Target, a LuxR family two-component transcriptional regulator from Verrucomicrobiota: MANPGKTRVLIVDAEPASRLGLMQLIKEKSSLCVCGDVDSLSGARRWCEQGEPDLVLVDLAMGDGFTFIKELRRWHAGARVVVFTALEDALTVQRAFQAGASGYVTRRDPLTALMVALEGAVRGERHIGPRVEHVMLNTLACGEMELRGNAEAGLSNREREVLRLLGRGLSTRELAQELGVSVKTVETHCHRIKEKLKLGSAGALRRHAALCGEG

Starting binder, a 92-residue minibinder: GDDDVDDLKKELKDYKDLKNYGKNLKTPKDVKDFLKELFIQAGKISEEIREHAREILEIIPEKDDDDEISKEDKKKLIKKLKKLVKEYKKDN

Co-folded model of the target and the binder:
């Protein structure tokens, strides 16, 4: 028997005790139900191939959760994502929201903040835990000099495309094939990108590209 | 007053998400929501952007996010928000 009128929550968290606690917390709310729990992003992807959650509660500490959020938003446009994680650094927070998260709550925030974020995400609202709000505002007012997103502003359209494809893990040969150019032309683009982004090696370029994902 | 709010909206016409958060800046929560969206969208935060953000945050109270901002403080805030957005647009 289905649970009509309830928001179906998929829990994505590597830690068994955390998942159990989250299931108990969600059961206490008549408007929410747990439709599944998985311990990995690959498990979450498999679950979403067979089902449609209304809401995904995800820990970003398990790997490249930004790509997962973007994929989920593409696969199930109506699904909402709330991040619940120990990660509090400004770049992670910014990237989660840029990827399409509807909420971000840390494990050190009050659990009431998590429940507000889950219930608000159903209504299309963006809710941010107090520790995350502090990080965002403090970083804006007092934080680091540059965020990675703007670093790419000086790249040509072709250079941005090369950077995107590098982030997908394509080899130089695969890039050449995809772009319809020689390997030497791709190497020239990579050299220019490294110069413009002040990256010292091919490895640094590939790490930067992997962190940027979609441009 | 209202002319400054309209000027802010005009400055934001090409920044869809920021424009949406800049429509109704009545409470400290509204201002914080705007600043958080600016942070989310930012590629570069210059020292000039930071200075204006600090000034804005000093005006709004730490708590009572739902209380309407006084007419006097709102006038100051909107002028500083215009300066913030102008600096933001140079790099973003």
């Amino acid at each position: 028997m289905a649970n009509p009128g309830k928001t179906r929550v998929l829990i994505v968290d590597a830690e068994p005790a955390s998942r159990l606690g989250l299931m108990q917390l969600i059961k206490e709310k008549s408007s929410l139900c747990v439709c599944g729990d998985v311990d990995s992003l690959s498990g979450a992807r498999r679950w979403c191939e067979q089902g449609e959650p209304d809401l995904v509660l995800v820990d970003l500490a398990m790997g490249d959760g930004f790509t997962f959020i973007k994929e989920l938003r593409r696969w199930h446009a109506g699904a909402r994502v709330v991040v619940f994680t120990a990660l509090e650094d400004a770049l992670t927070v910014q990237r989660a929201f840029q990827a399409g998260a509807s909420g971000y709550v840390t494990r050190r925030d009050p659990l009431t903040a998590l429940m507000v974020a889950l219930e608000g995400a159903v209504r299309g609202e963006r809710h941010i835990g107090p520790r995350v709000e502090h990080v965002m505002l403090n970083t804006l007012a007092c934080g680091e000099m540059e965020l990675r997103g703007n670093a790419e502003a000086g790249l040509s359209n072709r250079e941005r495309e090369v950077l995107r494809l590098l982030g997908r893990g394509l080899s130089t040969r695969e890039l050449a094939q995809e772009l319809g150019v020689s390997v030497k032309t791709v190497e020239t683009h990579c050299h220019r990108i490294k110069e413009k982004l002040k990256l010292g090696s091919a490895g640094a370029l590939r790490r930067h590209a992997a962190l940027c994902g979609e441009g | 007053g209202d002319d400054d709010v309209d000027d802010l909206k005009k400055e934001l016409k090409d920044y869809k998400d920021l424009k949406n958060y800049g429509k109704n800046l009545k409470t400290p929560k509204d201002v914080k929501d705007f600043l958080k969206e600016l942070f989310i969208q930012a590629g570069k935060i210059s020292e000039e952007i930071r200075e204006h953000a600090r000034e804005i945050l000093e005006i709004i109270p730490e708590k009572d996010d739902d209380d309407e901002i006084s007419k006097e403080d709102k006038k100051k805030l909107i002028k500083k928000l215009k300066k913030l957005v102008k600096e933001y647009k140079k790099d973003n």

The site centres on a target helix carrying Met136, Leu137 and Leu140, with Gln94, Phe97 and the charged Arg126 and Glu133 close by. The binder lays its third helix across this patch, while its fourth reaches the target backbone around Ala141. All structures and binding changes here are computational predictions, unconfirmed by measurement.

The first mutant is F39T. The binder's Phe39, in helix 3, rests against target Ala90, Gln94, Met136 and Thr139. Should this substitution be made, recognition of the target is predicted to deteriorate. Thr39 keeps a backbone hydrogen bond to Gln94 but packs only against Met136. A short, β-branched side chain may suit this helical position poorly.

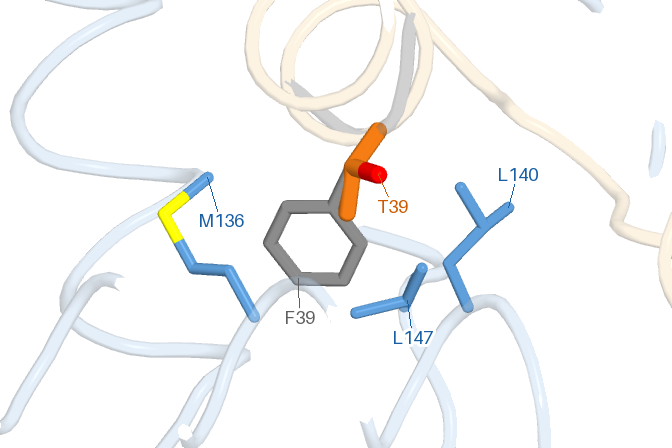
F39T near target Met136, Leu140 and Leu147, with the old binder overlaid on the new pose, the old side chain gray, the new orange and target residues blue. The close-ups each come from a single predicted structure, whose polar contacts are dashed; only those that persist from model to model count as bonds in the text.

Next come K36A, F39N and G43S together. Binder Lys36 lies along target Ile128, Met136 and Leu137 and pairs with Glu133, Phe39 sits as before, and Gly43, in a loop, grazes Arg148 and Asn150. Checked in silico, the combination looks like a wash. Ala36 hardly reaches the target, but Asn39 hydrogen-bonds to Thr139 and the Met136 backbone. The pose shifts, pairing binder Asp17 with Arg126 and binder Lys29 with Glu133, which may offset the lost packing.

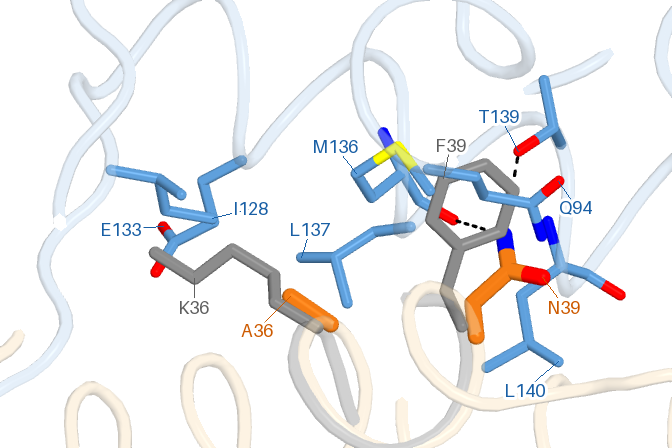
F39N and K36A, with the old binder overlaid on the new pose, near target Gln94, Glu133, Met136 and Thr139.

Another mutant combines E37W, I40F and G43R. Binder Glu37 forms a salt bridge with target Arg126, Ile40 sits against Phe97 and Met136, and Gly43 is peripheral. This one probably binds far more loosely than the current lead, still the starting design. No reliable complex emerges, so the lost salt bridge and the added bulk are only suspects.

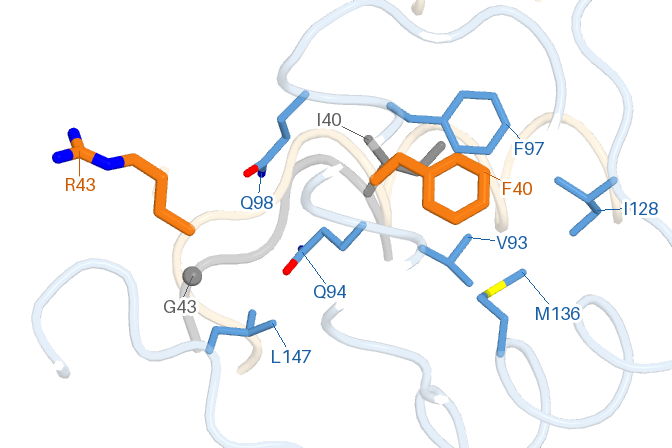
I40F and G43R near target Gln94, Phe97, Gln98 and Met136.

F39L, G43D and K74R change the binder's ring over Met136, the same loop glycine, and a helix 5 lysine with no lasting target contact. Versus the current lead, this mutant is predicted to bind better, and all three substitutions are carried forward. Leu39 retains the Gln94 backbone bond and Met136 packing, while Asp43 and Arg74 make no persistent contact. Leucine favors a helix more than threonine does, which could matter, but the contacts do not explain the gain and no single substitution can be credited.

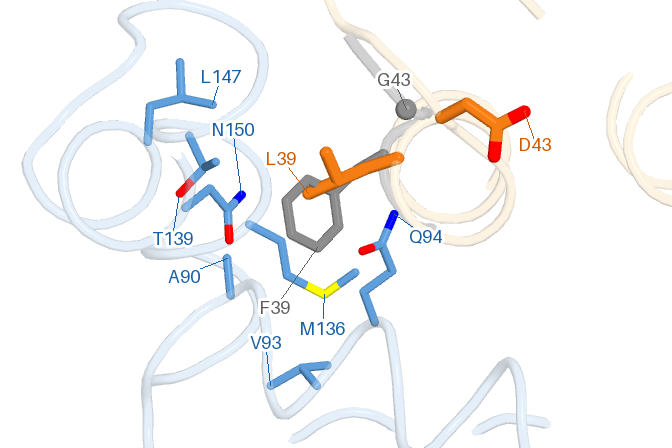
F39L and G43D near target Gln94, Met136, Thr139 and Asn150.

L38T alters a helix 3 leucine that now only brushes target Leu140. It appears to have no real effect on modelled binding. Thr38 brushes the same residue, suggesting that little depends on this side chain. The lead keeps leucine.

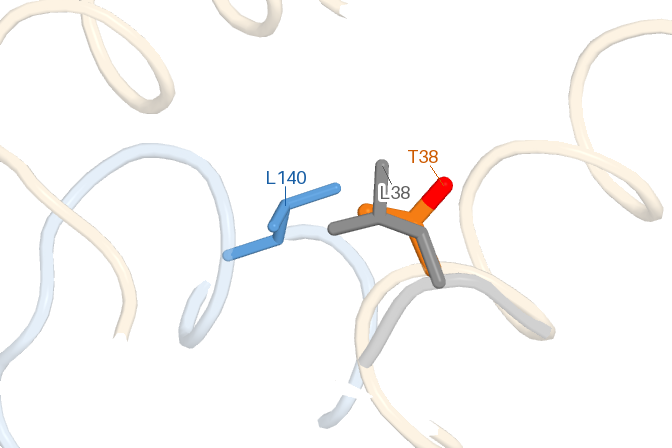
L38T beside target Leu140.

Y21R, R50L and A53V are tried together. Binder Tyr21 hydrogen-bonds to target Arg126, Arg50 bonds to the backbone of Thr139 and Leu140, and Ala53 touches Leu140. Computed binding trails that of the current lead by a wide margin, and the binder cannot be placed with confidence. Leucine cannot donate arginine's side-chain hydrogen bonds, and Arg21 might repel Arg126, but these effects cannot be separated.

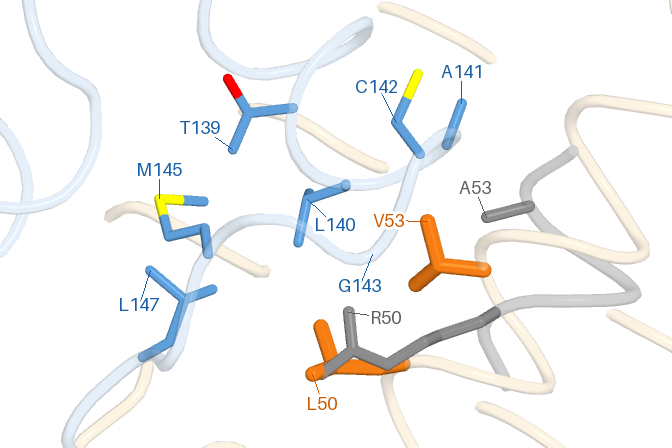
R50L and A53V near target Thr139, Leu140, Ala141 and Gly143.

K36W replaces the binder lysine that, in the current lead, lies on target Ile128 and Met136 and pairs with Glu133. Should it be made, recognition is expected to deteriorate sharply. Trp36 reaches Val93, Phe97 and Arg126, but the salt bridge goes, and binder Leu35 and Ile40 lose Leu137 and Met136, respectively. The indole probably wedges its neighbours off the patch.

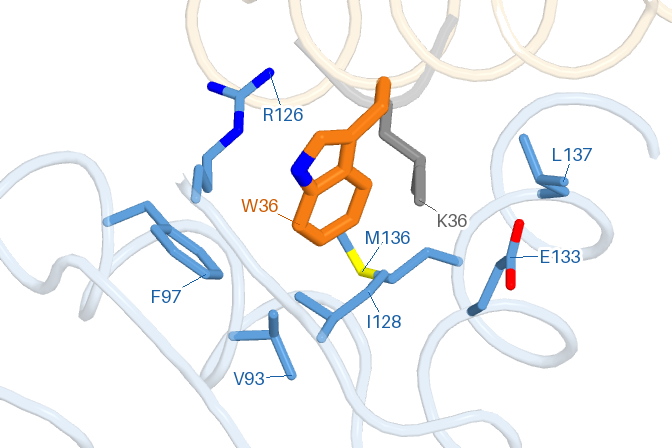
K36W among target Val93, Phe97, Arg126, Ile128, Glu133 and Met136.

A53F enlarges the helix 4 alanine facing target Leu140. In silico, it looks like a major downgrade. Phe53 still touches Leu140, but binder Leu35 loses that contact, even as Leu39 gains it and Asp43 pairs with target Arg148. There seems to be too little room for a ring without rearranging the packing.

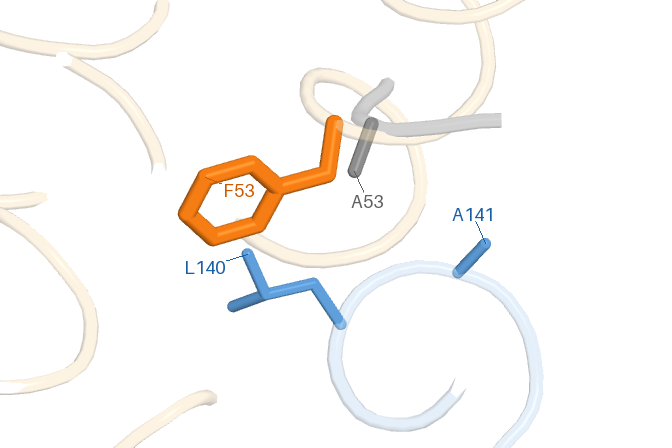
A53F beside target Leu140 and Ala141.

E37Q turns the binder glutamate paired with target Arg126 into its amide. The prediction flags it as probably much looser than the current lead, and gives no trustworthy pose. Since glutamine is nearly the same size and shape, the negative charge is very likely what matters.

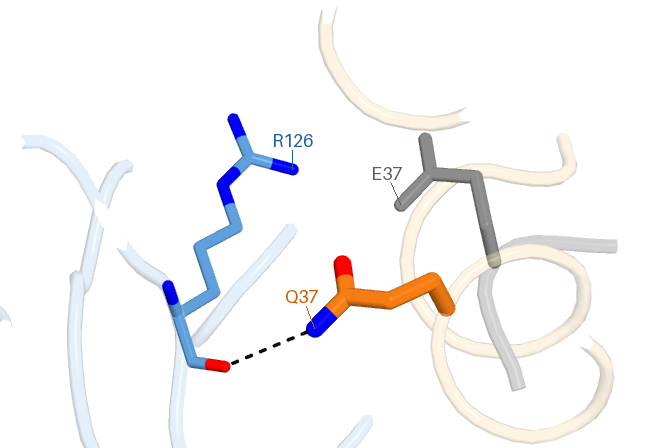
E37Q beside target Arg126.

K36V returns to the binder lysine lying across target Ile128, Met136 and Glu133. Versus the current lead, it is predicted to bind better, and it is carried forward. Val36 nestles among Arg126, Ile128, Met136 and Leu137, and binder Lys29 takes over the Glu133 salt bridge. Binder Leu39 gains Leu140, although Ile40 loses Met136. Valine plausibly fills this largely apolar spot without the crowding of tryptophan.

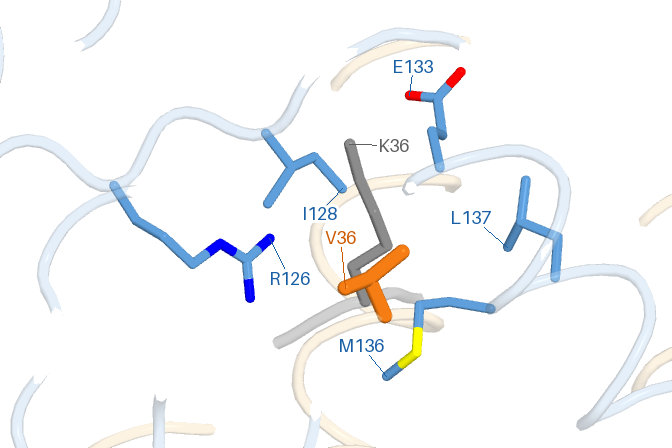
K36V among target Arg126, Ile128, Glu133, Met136 and Leu137.

L35I, L39F and L57G change three binder leucines. Leu35 covers target Leu137 and Leu140, Leu39 touches Met136, Thr139, Leu140 and Leu147, and Leu57 meets Leu137. The set appears to impair modelled binding severely. Ile35 keeps only Leu137, Phe39 packs only against Leu140, Gly57 loses touch, and binder Arg50 gives up its bond to Thr139. Thinner hydrophobic cover is the likely cause, though each substitution's share is unknown.

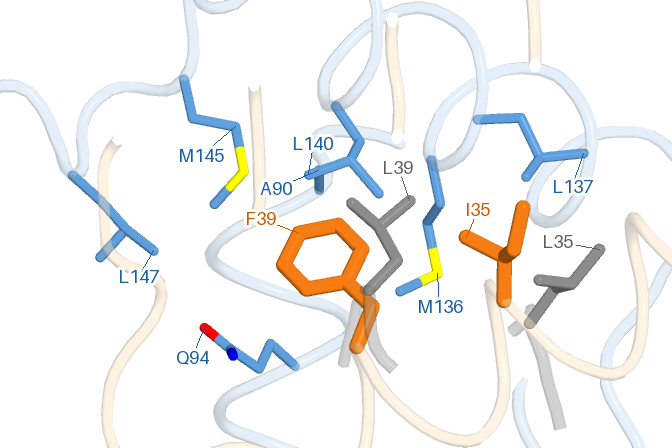
L39F and L35I near target Gln94, Met136, Leu137 and Leu140.

L39K puts a charge in place of the binder leucine spanning target Met136, Thr139, Leu140 and Leu147. Predicted binding resembles that of the current lead, which stays. Lys39 keeps all that packing except Leu147 and adds a hydrogen bond to Gln94. Its methylenes presumably stand in for leucine while the amine finds a polar partner.

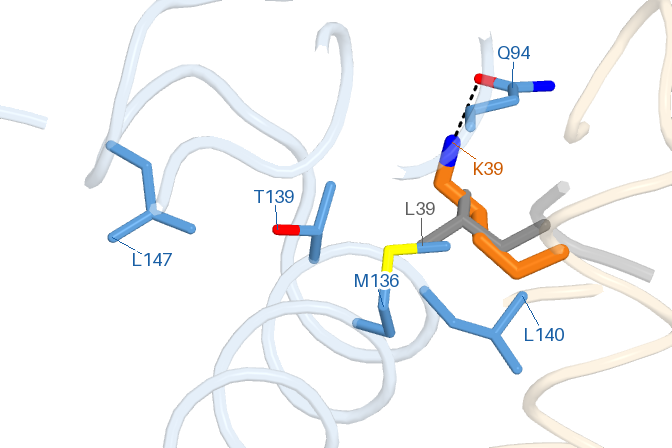
L39K among target Gln94, Met136, Thr139, Leu140 and Leu147.

D65E lengthens a binder loop aspartate that sits near the like-charged target Glu133. Should it be made, recognition is expected to continue essentially unaltered. Glu65 remains close to Glu133, so any repulsion probably persists, and the lead keeps aspartate.

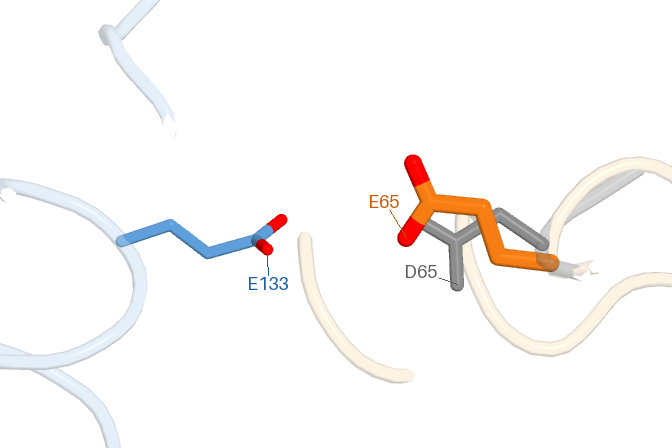
D65E beside target Glu133.

L57M swaps the helix 4 leucine resting on target Leu137. Checked in silico, it looks like a wash and is not kept. Met57 makes the same contact, as one might expect from an apolar side chain of similar size.

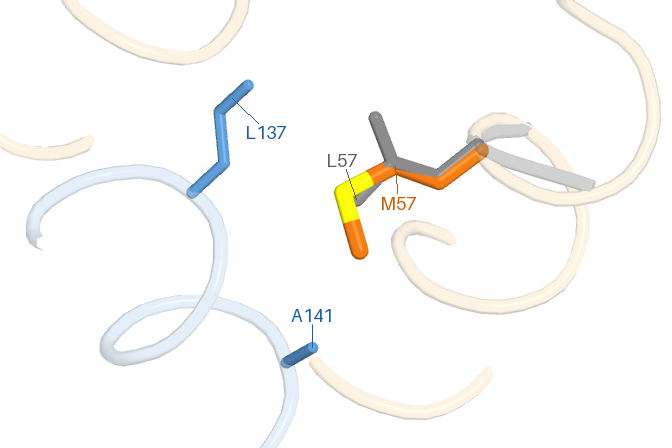
L57M near target Leu137 and Ala141, with the old binder overlaid on the new pose.

L35K changes the binder leucine lying over target Leu137 and Leu140. It is flagged as probably far looser than the current lead, with no dependable model of the complex. Unlike position 39, this spot seems to offer the amine no polar partner, so burying it would cost hydration for nothing in return.

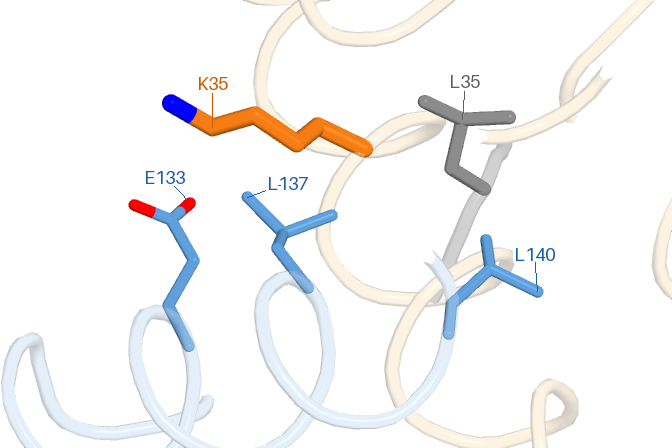
L35K overlaid on the earlier design's pose, near target Glu133, Leu137 and Leu140.

E37F, I40R and R54E come as a set. Binder Glu37 pairs with target Arg126, Ile40 leans on Phe97 and Arg126, and Arg54 hydrogen-bonds to the Ala141 backbone. Computed binding falls far behind that of the current lead, and the binder's placement is uncertain. Given E37Q, losing the acid could be enough, though Arg40 may also repel Arg126 and Glu54 cannot donate the bond that arginine did.

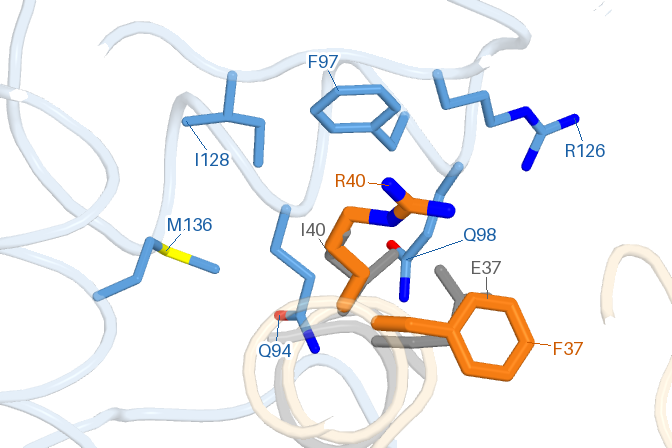
I40R and E37F near target Gln94, Phe97, Gln98 and Arg126.

The best design overall carries K36V, F39L, G43D and K74R. Its interface is confidently modelled, and it is predicted to bind far better than the starting binder.

Final sequence: GDDDVDDLKKELKDYKDLKNYGKNLKTPKDVKDFLVELLIQADKISEEIREHAREILEIIPEKDDDDEISKEDRKKLIKKLKKLVKEYKKDN

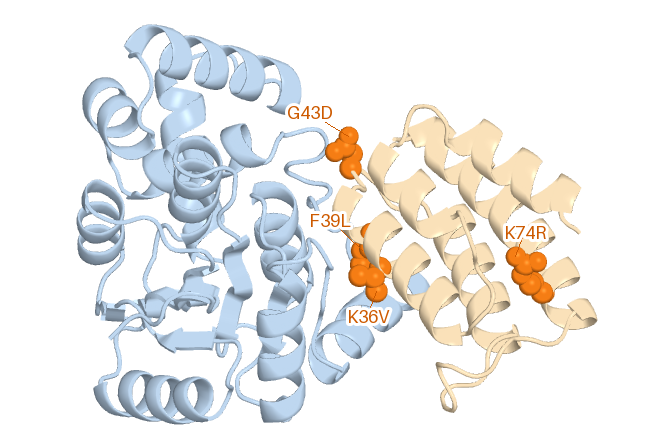
The whole final complex, with the target pale blue, the binder pale orange and side chains that differ from the start as orange spheres.

Against this target, the predictions favor closely fitted apolar side chains over Met136, Leu137 and Leu140, with complementary charges at the edge. On the binder, that means leucine at 35, a compact valine at 36 and an acid at 37 facing target Arg126, with Lys29 available to pair with target Glu133. Position 39 accepts leucine or the long stem of lysine, and 57 accepts leucine or methionine, while 53 is best left small. Binder Ile40 covers target Phe97, Tyr21 bonds to Arg126, and Arg50 and Arg54 hold the target backbone from Thr139 to Ala141. These look worth keeping, although none is changed alone. Binder positions 38 and 65 tolerate the substitutions tried. The predictions argue against neutralizing 37, burying a charge at 35, threonine at 39, and large aromatics at 36 or 53, even when those rings bring new contacts.